Mutating an antibody Fv against a bacterial AsnC/Lrp protein

The target was a bacterial transcription regulator AsnC/Lrp ligand binding domain-containing protein.

Target sequence: MIGLILLRLEAGKEEAVLAKIKDIKGVNKVQAVFGRWDLVATVEAQDLNALTSLVIKNIRAIDGVSATETLVSTAL

Starting Fv, numbered sequentially along each chain: VH: EVTLKESGPALVKPTQTLTLTCTFSGFSLEDPFRLEGWIRQPPGKALEWLANIIGEIFQVYNPSLKNRLTISKDTSKNQVVLTMTNMDPVDTATYYCARDDSSGTLVWGQGTMVTVSS VL: DIQMTQSPSSLSASVGDRVTITCLASEDIDKRLAWYQQKPGKAPKLLIYAADKLESGVPSRFSGSGSGTDYTLTISSLQPEDFATYYCQQDYTTSLTFGGGTKVEIK

Co-folded model of the target and the binder:
């Protein structure tokens, strides 16, 4: 299962959060973006429960993450 | 500068599938996580969001219409395509495509009127 | 999905009037709210983004305010060109849901 995690960050925390997200098991790709989000990350997880747990426990817990949205791939 | 243009049939019969194409010009593909989407407006009624695509494989649908909608993107053609199955006269509307710009706000197409009637 | 409840659905006003339109989100959207103006036969035009930031080229008589779930668009002195329908839209999530609209009509 592949998820897209859209992140909004506190001002000035972008590099610190990026470094921490890159180290999370299951995170494949992290990219800084401009406009609607600050970072986007692709995550591989076993199932939806594992993806949700990773977001809540590992991503949202990072100092400087103010909001997240999780999208799941529906590529058929 | 990015511009968007909707194309598709002006008239569709009930039960048919509608296919709408949004073609982008002046567009850079350097940011593959940009949001593109579709909004419709029945004559004299409110704006209704239909679907978004982020990148090529992450779709979000209006839950009330999810079973009828498919959105896809072909970056080689600079196109986003919406299909909507089982059209009904209540689906008569102006259909707009839209895309995020670099400031995080939406750029809209001019809209295309789709009439559903026998 | 985040539901947007907009009020009133319509109002009648005179040139020079102060007009206030409200938008309620079903959950906290952290000022991720836009206001659009739409005239018949035209695509919506952005007025306000991020709840209170004026889009370039928009007259200063338009202002936005609010936080959390409660947001307001104000027109301080209504002009003839302001008779239109106004929509709020949340952009906190990728679902981009709209309010039901407020039609501002001449009295």
């Amino acid at each position: 299962m592949i998820g897209l995690i859209l992140l909004r960050l506190e001002a000035g925390k972008e590099e610190a959060v990026l470094a921490k997200i890159k180290d999370i098991k299951g995170v494949n790709k992290v990219q800084a973006v401009f406009g609607r989000w600050d970072l986007v990350a692709t995550v591989e997880a076993q199932d939806l429960n594992a993806l949700t747990s990773l977001v809540i426990k590992n991503i949202r817990a990072i100092d400087g993450v103010s909001a997240t949205e999780t999208l799941v791939s529906t590529a058929l | 500068e990015v511009t968007l243009k909707e194309s598709g049939p002006a008239l569709v019969k009930p039960t048919q599938t509608l296919t709408l194409t949004c073609t982008f010009s002046g567009f850079s593909l350097e940011d593959p996580f940009r949001l593109e989407g579709w909004i419709r407006q029945p004559p004299g009624k409110a704006l209704e969001w239909l679907a978004n695509i982020i990148g090529e494989i992450f779709q979000v649908y209006n839950p009330s219409l999810k079973n009828r909608l498919t959105i896809s993107k072909d970056t080689s053609k600079n196109q986003v395509v919406l299909t909507m199955t089982n059209m009904d006269p209540v689906d008569t509307a102006t259909y707009y495509c839209a895309r995020d710009d670099s400031s995080g706000t939406l750029v809209w197409g001019q809209g295309t009127m789709v009439t559903v009637s026998s | 999905d985040i539901q947007m409840t907009q009020s009133p659905s319509s109002l009648s006003a005179s040139v020079g009037d102060r007009v206030t339109i409200t938008c309620l989100a079903s959950e906290d959207i952290d000022k991720r709210l836009a206001w659009y103006q739409q005239k018949p036969g035209k695509a919506p035009k952005l007025l306000i983004y991020a709840a209170d930031k004026l889009e370039s080229g928009v007259p200063s008589r338009f202002s936005g305010s609010g936080s959390g779930t409660d947001y307001t668009l104000t027109i301080s002195s209504l002009q003839p060109e302001d008779f239109a329908t106004y929509y709020c839209q949340q952009d906190y999530t990728t679902s981009l849901t709209f309010g039901g609209g407020t039609k501002v009509e001449i009295k």

All structures and mutation effects described here were computed predictions rather than measurements.

The first design, light-chain T93S in CDR-L3, was predicted to be neutral. Threonine and serine both only grazed target E69, so the missing methyl group probably had little to do there. The starting Fv remained the parent sequence.

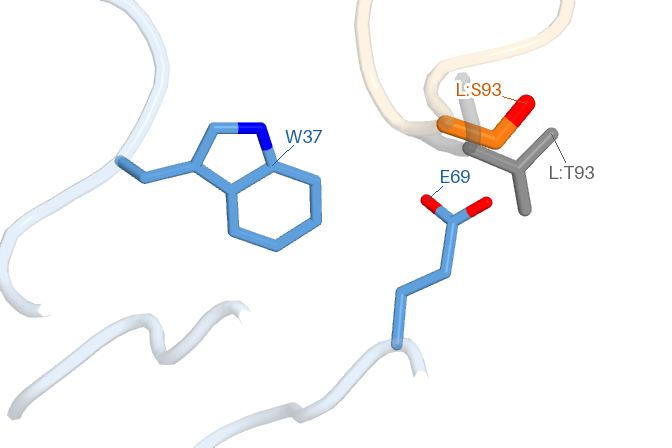
Light-chain T93S, with the old side chain in gray, the new one in orange and target W37 and E69 in blue. These views use one predicted model apiece and draw its polar contacts as dashes; the text counts only contacts that most of the models share.

Heavy-chain L106Y in CDR-H3, paired with light-chain D91F in CDR-L3, ranked about the same and was not kept. Either residue at heavy-chain 106 just brushed target R36. Light-chain F91 packed against R36, but gave up the aspartate's salt bridge to it and a backbone hydrogen bond to target R8. Light-chain Y92 also settled against R8, so new packing may have offset the lost polar contacts.

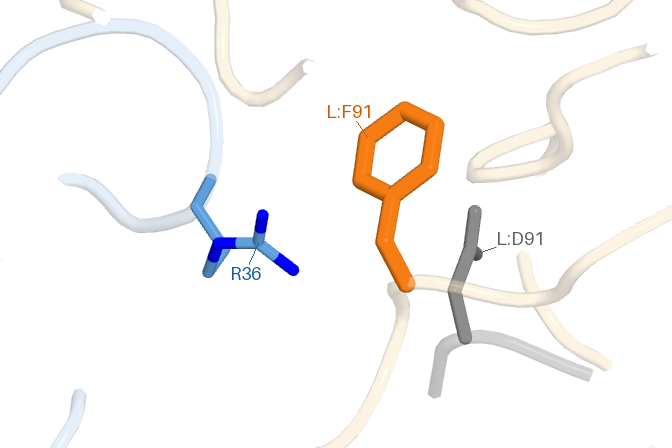
Light-chain D91F beside target R36.

Heavy-chain P32E in CDR-H1 ranked better and became the parent sequence. The proline had hardly reached target Q31, whereas the glutamate formed a salt bridge with target K29. Elsewhere, heavy-chain I54 gained packing against target W37, and heavy-chain I57 a backbone hydrogen bond to target S73. The new charge pair was a plausible cause, though removing a rigid proline may also have let the loop adjust.

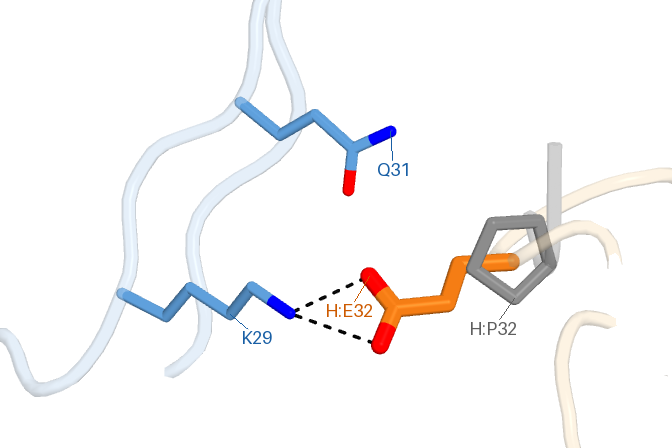
Heavy-chain P32E with target K29 and Q31.

Heavy-chain I54Y in CDR-H2 was predicted to be deleterious. The isoleucine had rested on a hydrophobic patch of target L4, W37 and L71. Tyrosine kept both leucines but exchanged W37 for target L6. Light-chain T94 also came off W37, and heavy-chain I57 lost its bond to target S73, suggesting that the larger ring disturbed the surrounding fit.

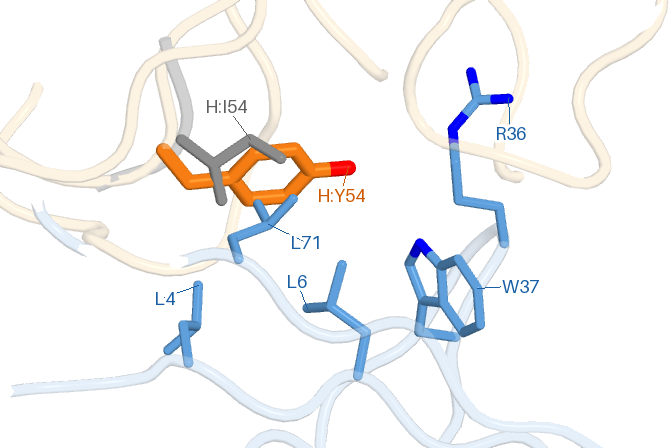
Heavy-chain I54Y among target L4, L6, R36, W37 and L71.

With heavy-chain L35T in CDR-H1, the design ranked worse. Leucine had leaned on target W37, and a shorter, more polar threonine might cover that ring less well. The threonine could not be placed reliably, however, so this remained a guess.

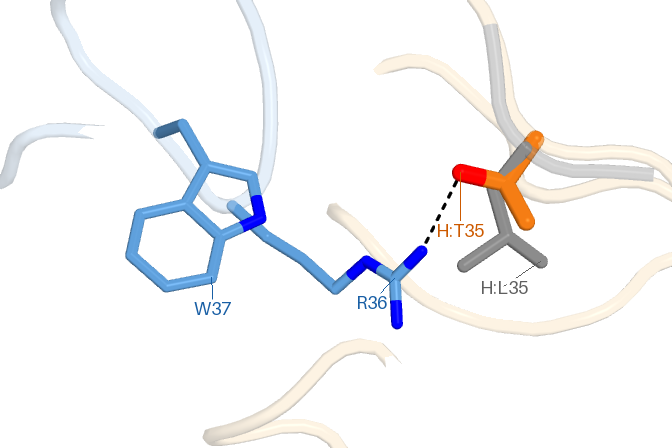
Heavy-chain L35T near target R36 and W37.

Combining heavy-chain L35Q and I54W ranked worse than the parent sequence. Glutamine lost the leucine's packing on target W37 and only skimmed target R36. Tryptophan kept the isoleucine's partners and added target L6 and V40, while light-chain D91 gained packing on R36. But the heavy-chain E32 salt bridge to target K29 disappeared, as did the backbone hydrogen bond from heavy-chain G104 to R36. Broader packing apparently did not compensate, though neither mutation could be blamed alone.

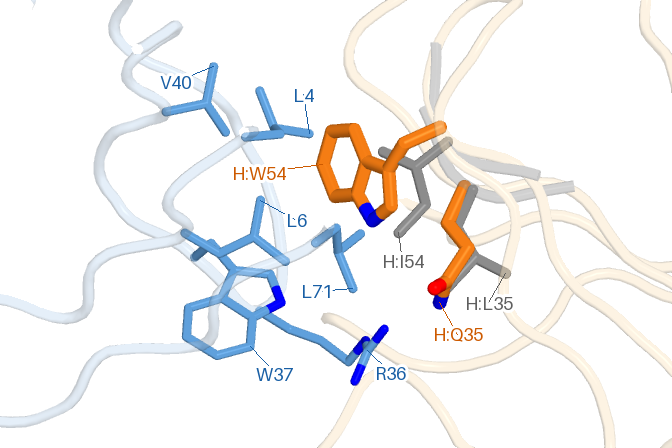
Heavy-chain I54W and L35Q with target L4, L6, R36, W37, V40 and L71.

Heavy-chain S102D in CDR-H3 left the ranking essentially unchanged and was not adopted. Serine had sat at the fringe of target F34 and G35, and aspartate hydrogen-bonded to G35. That bond joined the two backbones, so it made no direct use of the added charge.

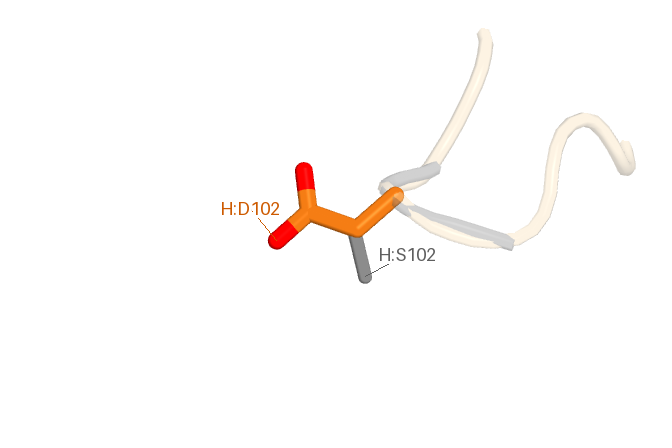
Heavy-chain S102D, with no target residue close enough to be drawn.

A design carrying heavy-chain F58K in CDR-H2 and D100Q in CDR-H3 ranked far worse. F58 had lain across target I2, G3, L4, L71, V72 and S73, while D100 had packed against target R36 and formed a salt bridge with it. Neither replacement could be positioned with confidence. Putting a charge on a largely hydrophobic surface and removing an arginine's acidic partner could each have been costly.

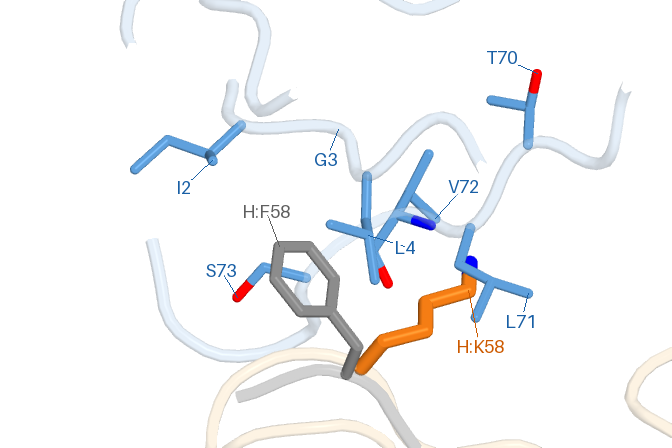
Heavy-chain F58K laid onto the earlier design's pose, with target I2, G3, L4 and T70 to S73.

Heavy-chain I57D in CDR-H2 was predicted to be neutral, and the parent sequence stayed. Isoleucine had packed against target S73 and made a backbone hydrogen bond to it, whereas aspartate only skirted target S73, T74 and A75. Heavy-chain I54 also lost its packing on target W37. These contacts seemed dispensable here.

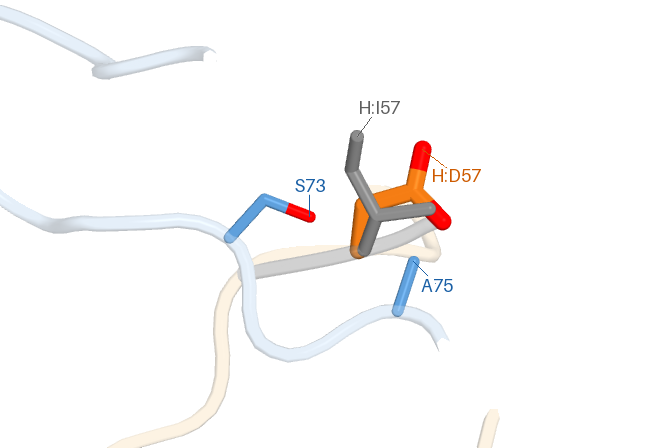
Heavy-chain I57D beside target S73 and A75.

Heavy-chain R34Y in CDR-H1 ranked level with the parent sequence and was set aside. Arginine had made only glancing contact with target F34, and tyrosine found no consistent partner. The bond from heavy-chain I57 to target S73 again vanished without apparent cost.

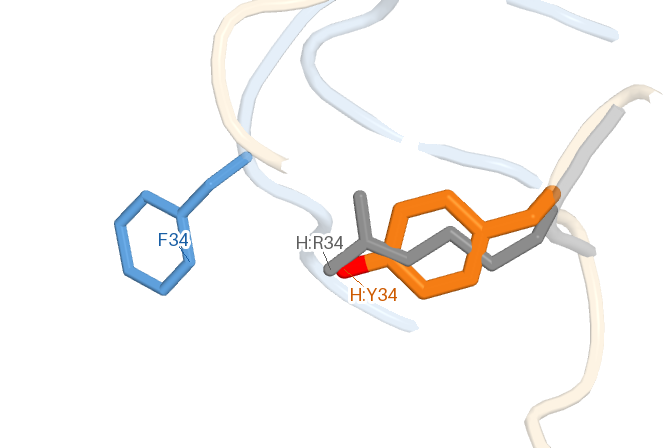
Heavy-chain R34Y near target F34.

Together, heavy-chain I57G and S102D were predicted to be neutral and were not retained. Glycine kept only a faint contact with target S73, and aspartate repeated its backbone bond with target G35. Heavy-chain F33 gained packing on target L6 and V33, and heavy-chain R34 bonded to the backbone of target F34, but heavy-chain E32 lost its salt bridge. The gains and losses may have cancelled.

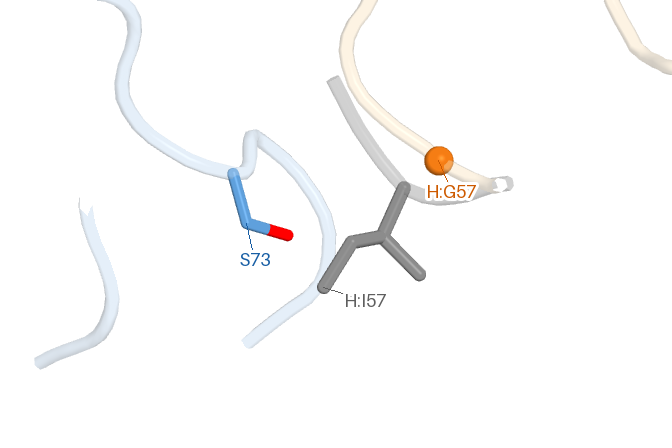
Heavy-chain I57G beside target S73.

Heavy-chain F33L in CDR-H1 with heavy-chain I57D ranked about the same, leaving the parent sequence in place. Phenylalanine had covered target L4, Q31, V40 and T42, of which the smaller leucine held only V40. D57 again sat loosely near target S73, and the heavy-chain E32 salt bridge was lost. The contacts did not explain why this thinner interface was tolerated.

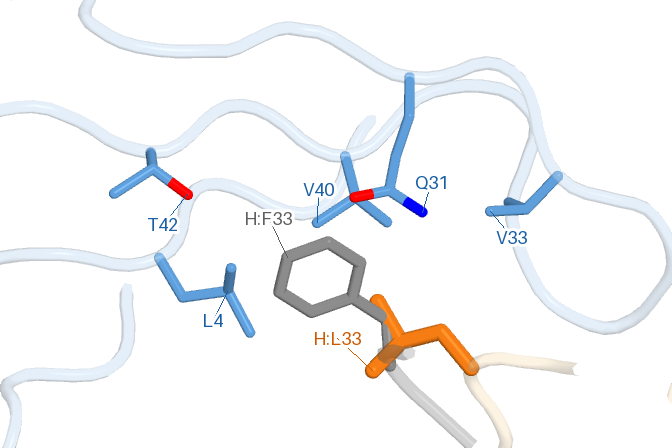
Heavy-chain F33L with target L4, Q31, V33, V40 and T42.

Heavy-chain F33Y with light-chain L96D in CDR-L3 was predicted to be beneficial, and both joined P32E in the parent sequence. Tyrosine covered the same target residues as phenylalanine. In the light chain, a leucine that had scarcely met target R36 became an aspartate that formed a salt bridge with it. Heavy-chain L35 and light-chain D91 gained packing on R36 as heavy-chain D100 lost it, heavy-chain I57 reached target A75, and heavy-chain I54 left target W37. The added charge pair was an appealing explanation, but neither mutation was tested alone.

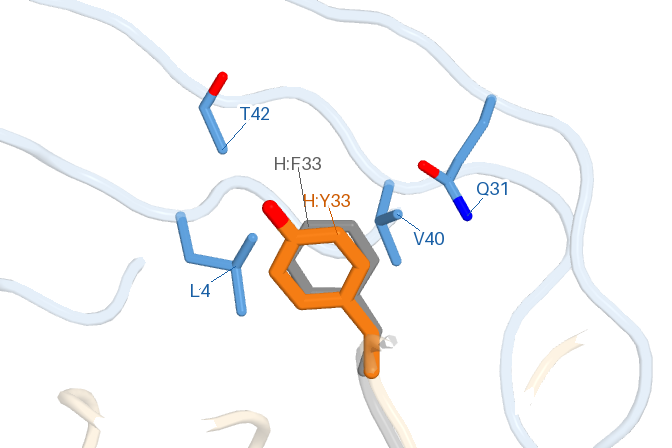
Heavy-chain F33Y with target L4, Q31, V40 and T42.

Light-chain T94Q in CDR-L3 ranked far worse. Threonine had engaged target E69 through packing, a side-chain hydrogen bond and a backbone hydrogen bond. Glutamine still contacted E69 and reached target L71, but lost the backbone bond. In the heavy chain, E32 lost its salt bridge, I54 its packing on target L71 and I57 its bond to target S73. The longer side chain may have shifted the whole Fv on the target.

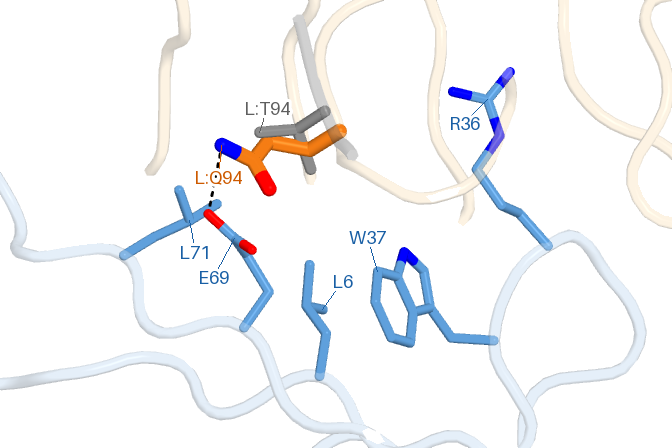
Light-chain T94Q among target L6, R36, W37, E69 and L71.

Heavy-chain I57D with light-chain D91W ranked better, and both entered the parent sequence. D57 once more traded firm contacts for a loose approach to target S73, T74 and A75. W91 kept the aspartate's backbone hydrogen bond to target R8 and its packing on target R36. Heavy-chain I54, F58 and S102 lost contacts with target L71, I2 and G35, respectively, so the contacts offered no clear reason for the gain. An indole ring can lie favorably against arginine, and I57D alone had been neutral, which hinted at tryptophan. That test used an earlier parent sequence, though. So did the neutral design containing light-chain D91F, where the ring cost a salt bridge and light-chain D96 was not yet there to supply another.

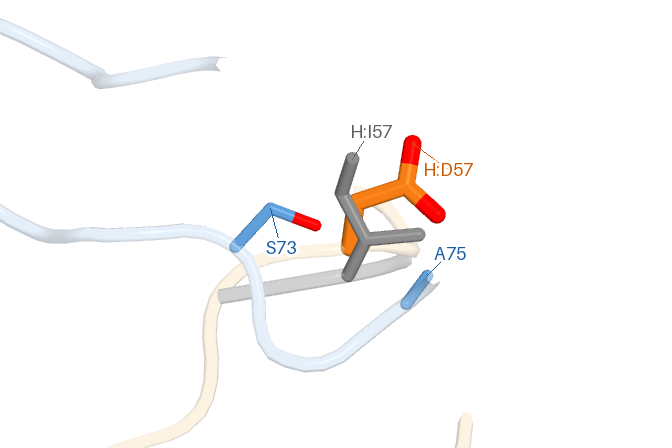
Heavy-chain I57D near target S73 and A75.

Heavy-chain F58L and Q59T, neighbors in CDR-H2, were predicted to be strongly deleterious. Leucine held target L4, L71 and V72 but missed G3 and S73, and threonine lost the glutamine's hydrogen bond to target T74. Heavy-chain E32, I54 and V60 also let go of target K29, L4 and L71, respectively. The smaller side chains probably could not span this surface, although their effects were not separated.

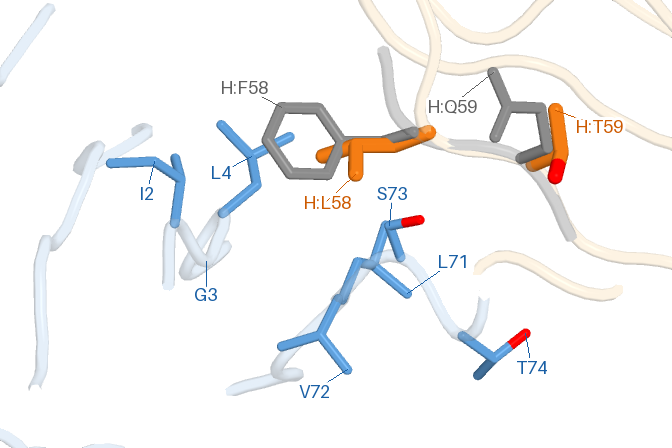
Heavy-chain F58L and Q59T with target I2, G3, L4 and L71 to T74.

The best design overall carried heavy-chain P32E, F33Y and I57D with light-chain D91W and L96D. It ranked far better than the starting Fv, and its interface was predicted with moderate confidence.

Final sequence: VH: EVTLKESGPALVKPTQTLTLTCTFSGFSLEDEYRLEGWIRQPPGKALEWLANIIGEDFQVYNPSLKNRLTISKDTSKNQVVLTMTNMDPVDTATYYCARDDSSGTLVWGQGTMVTVSS VL: DIQMTQSPSSLSASVGDRVTITCLASEDIDKRLAWYQQKPGKAPKLLIYAADKLESGVPSRFSGSGSGTDYTLTISSLQPEDFATYYCQQWYTTSDTFGGGTKVEIK

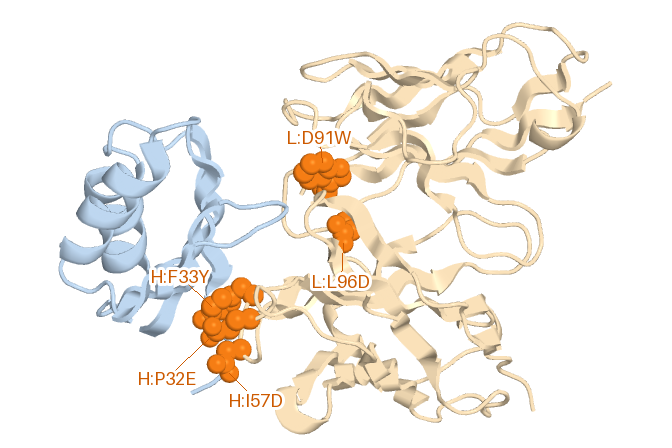
The whole final complex, with the target in pale blue, the Fv in pale orange and side chains that differ from the start as orange spheres.

The predictions favored acidic side chains facing target K29 and R36: heavy-chain E32 for the lysine, and heavy-chain D100 and light-chain D96 for the arginine, with heavy-chain L35 and light-chain W91 packed against it. Across the hydrophobic surface around target L4 and L71, they favored an aromatic heavy-chain F58 supported by aliphatic I54 and V60, with heavy-chain Q59 long enough to bond to target T74. A compact, polar light-chain T94 suited target E69, while light-chain W91 and Y92 held target R8 through backbone hydrogen bonds.

Heavy-chain positions 33, 34, 57 and 102 and light-chain position 93 tolerated the substitutions tried. The predictions disfavored designs with polar residues at heavy-chain 35, bulky aromatics at heavy-chain 54 or a longer glutamine at light-chain 94, and strongly disfavored replacing heavy-chain F58 along with either Q59 or D100.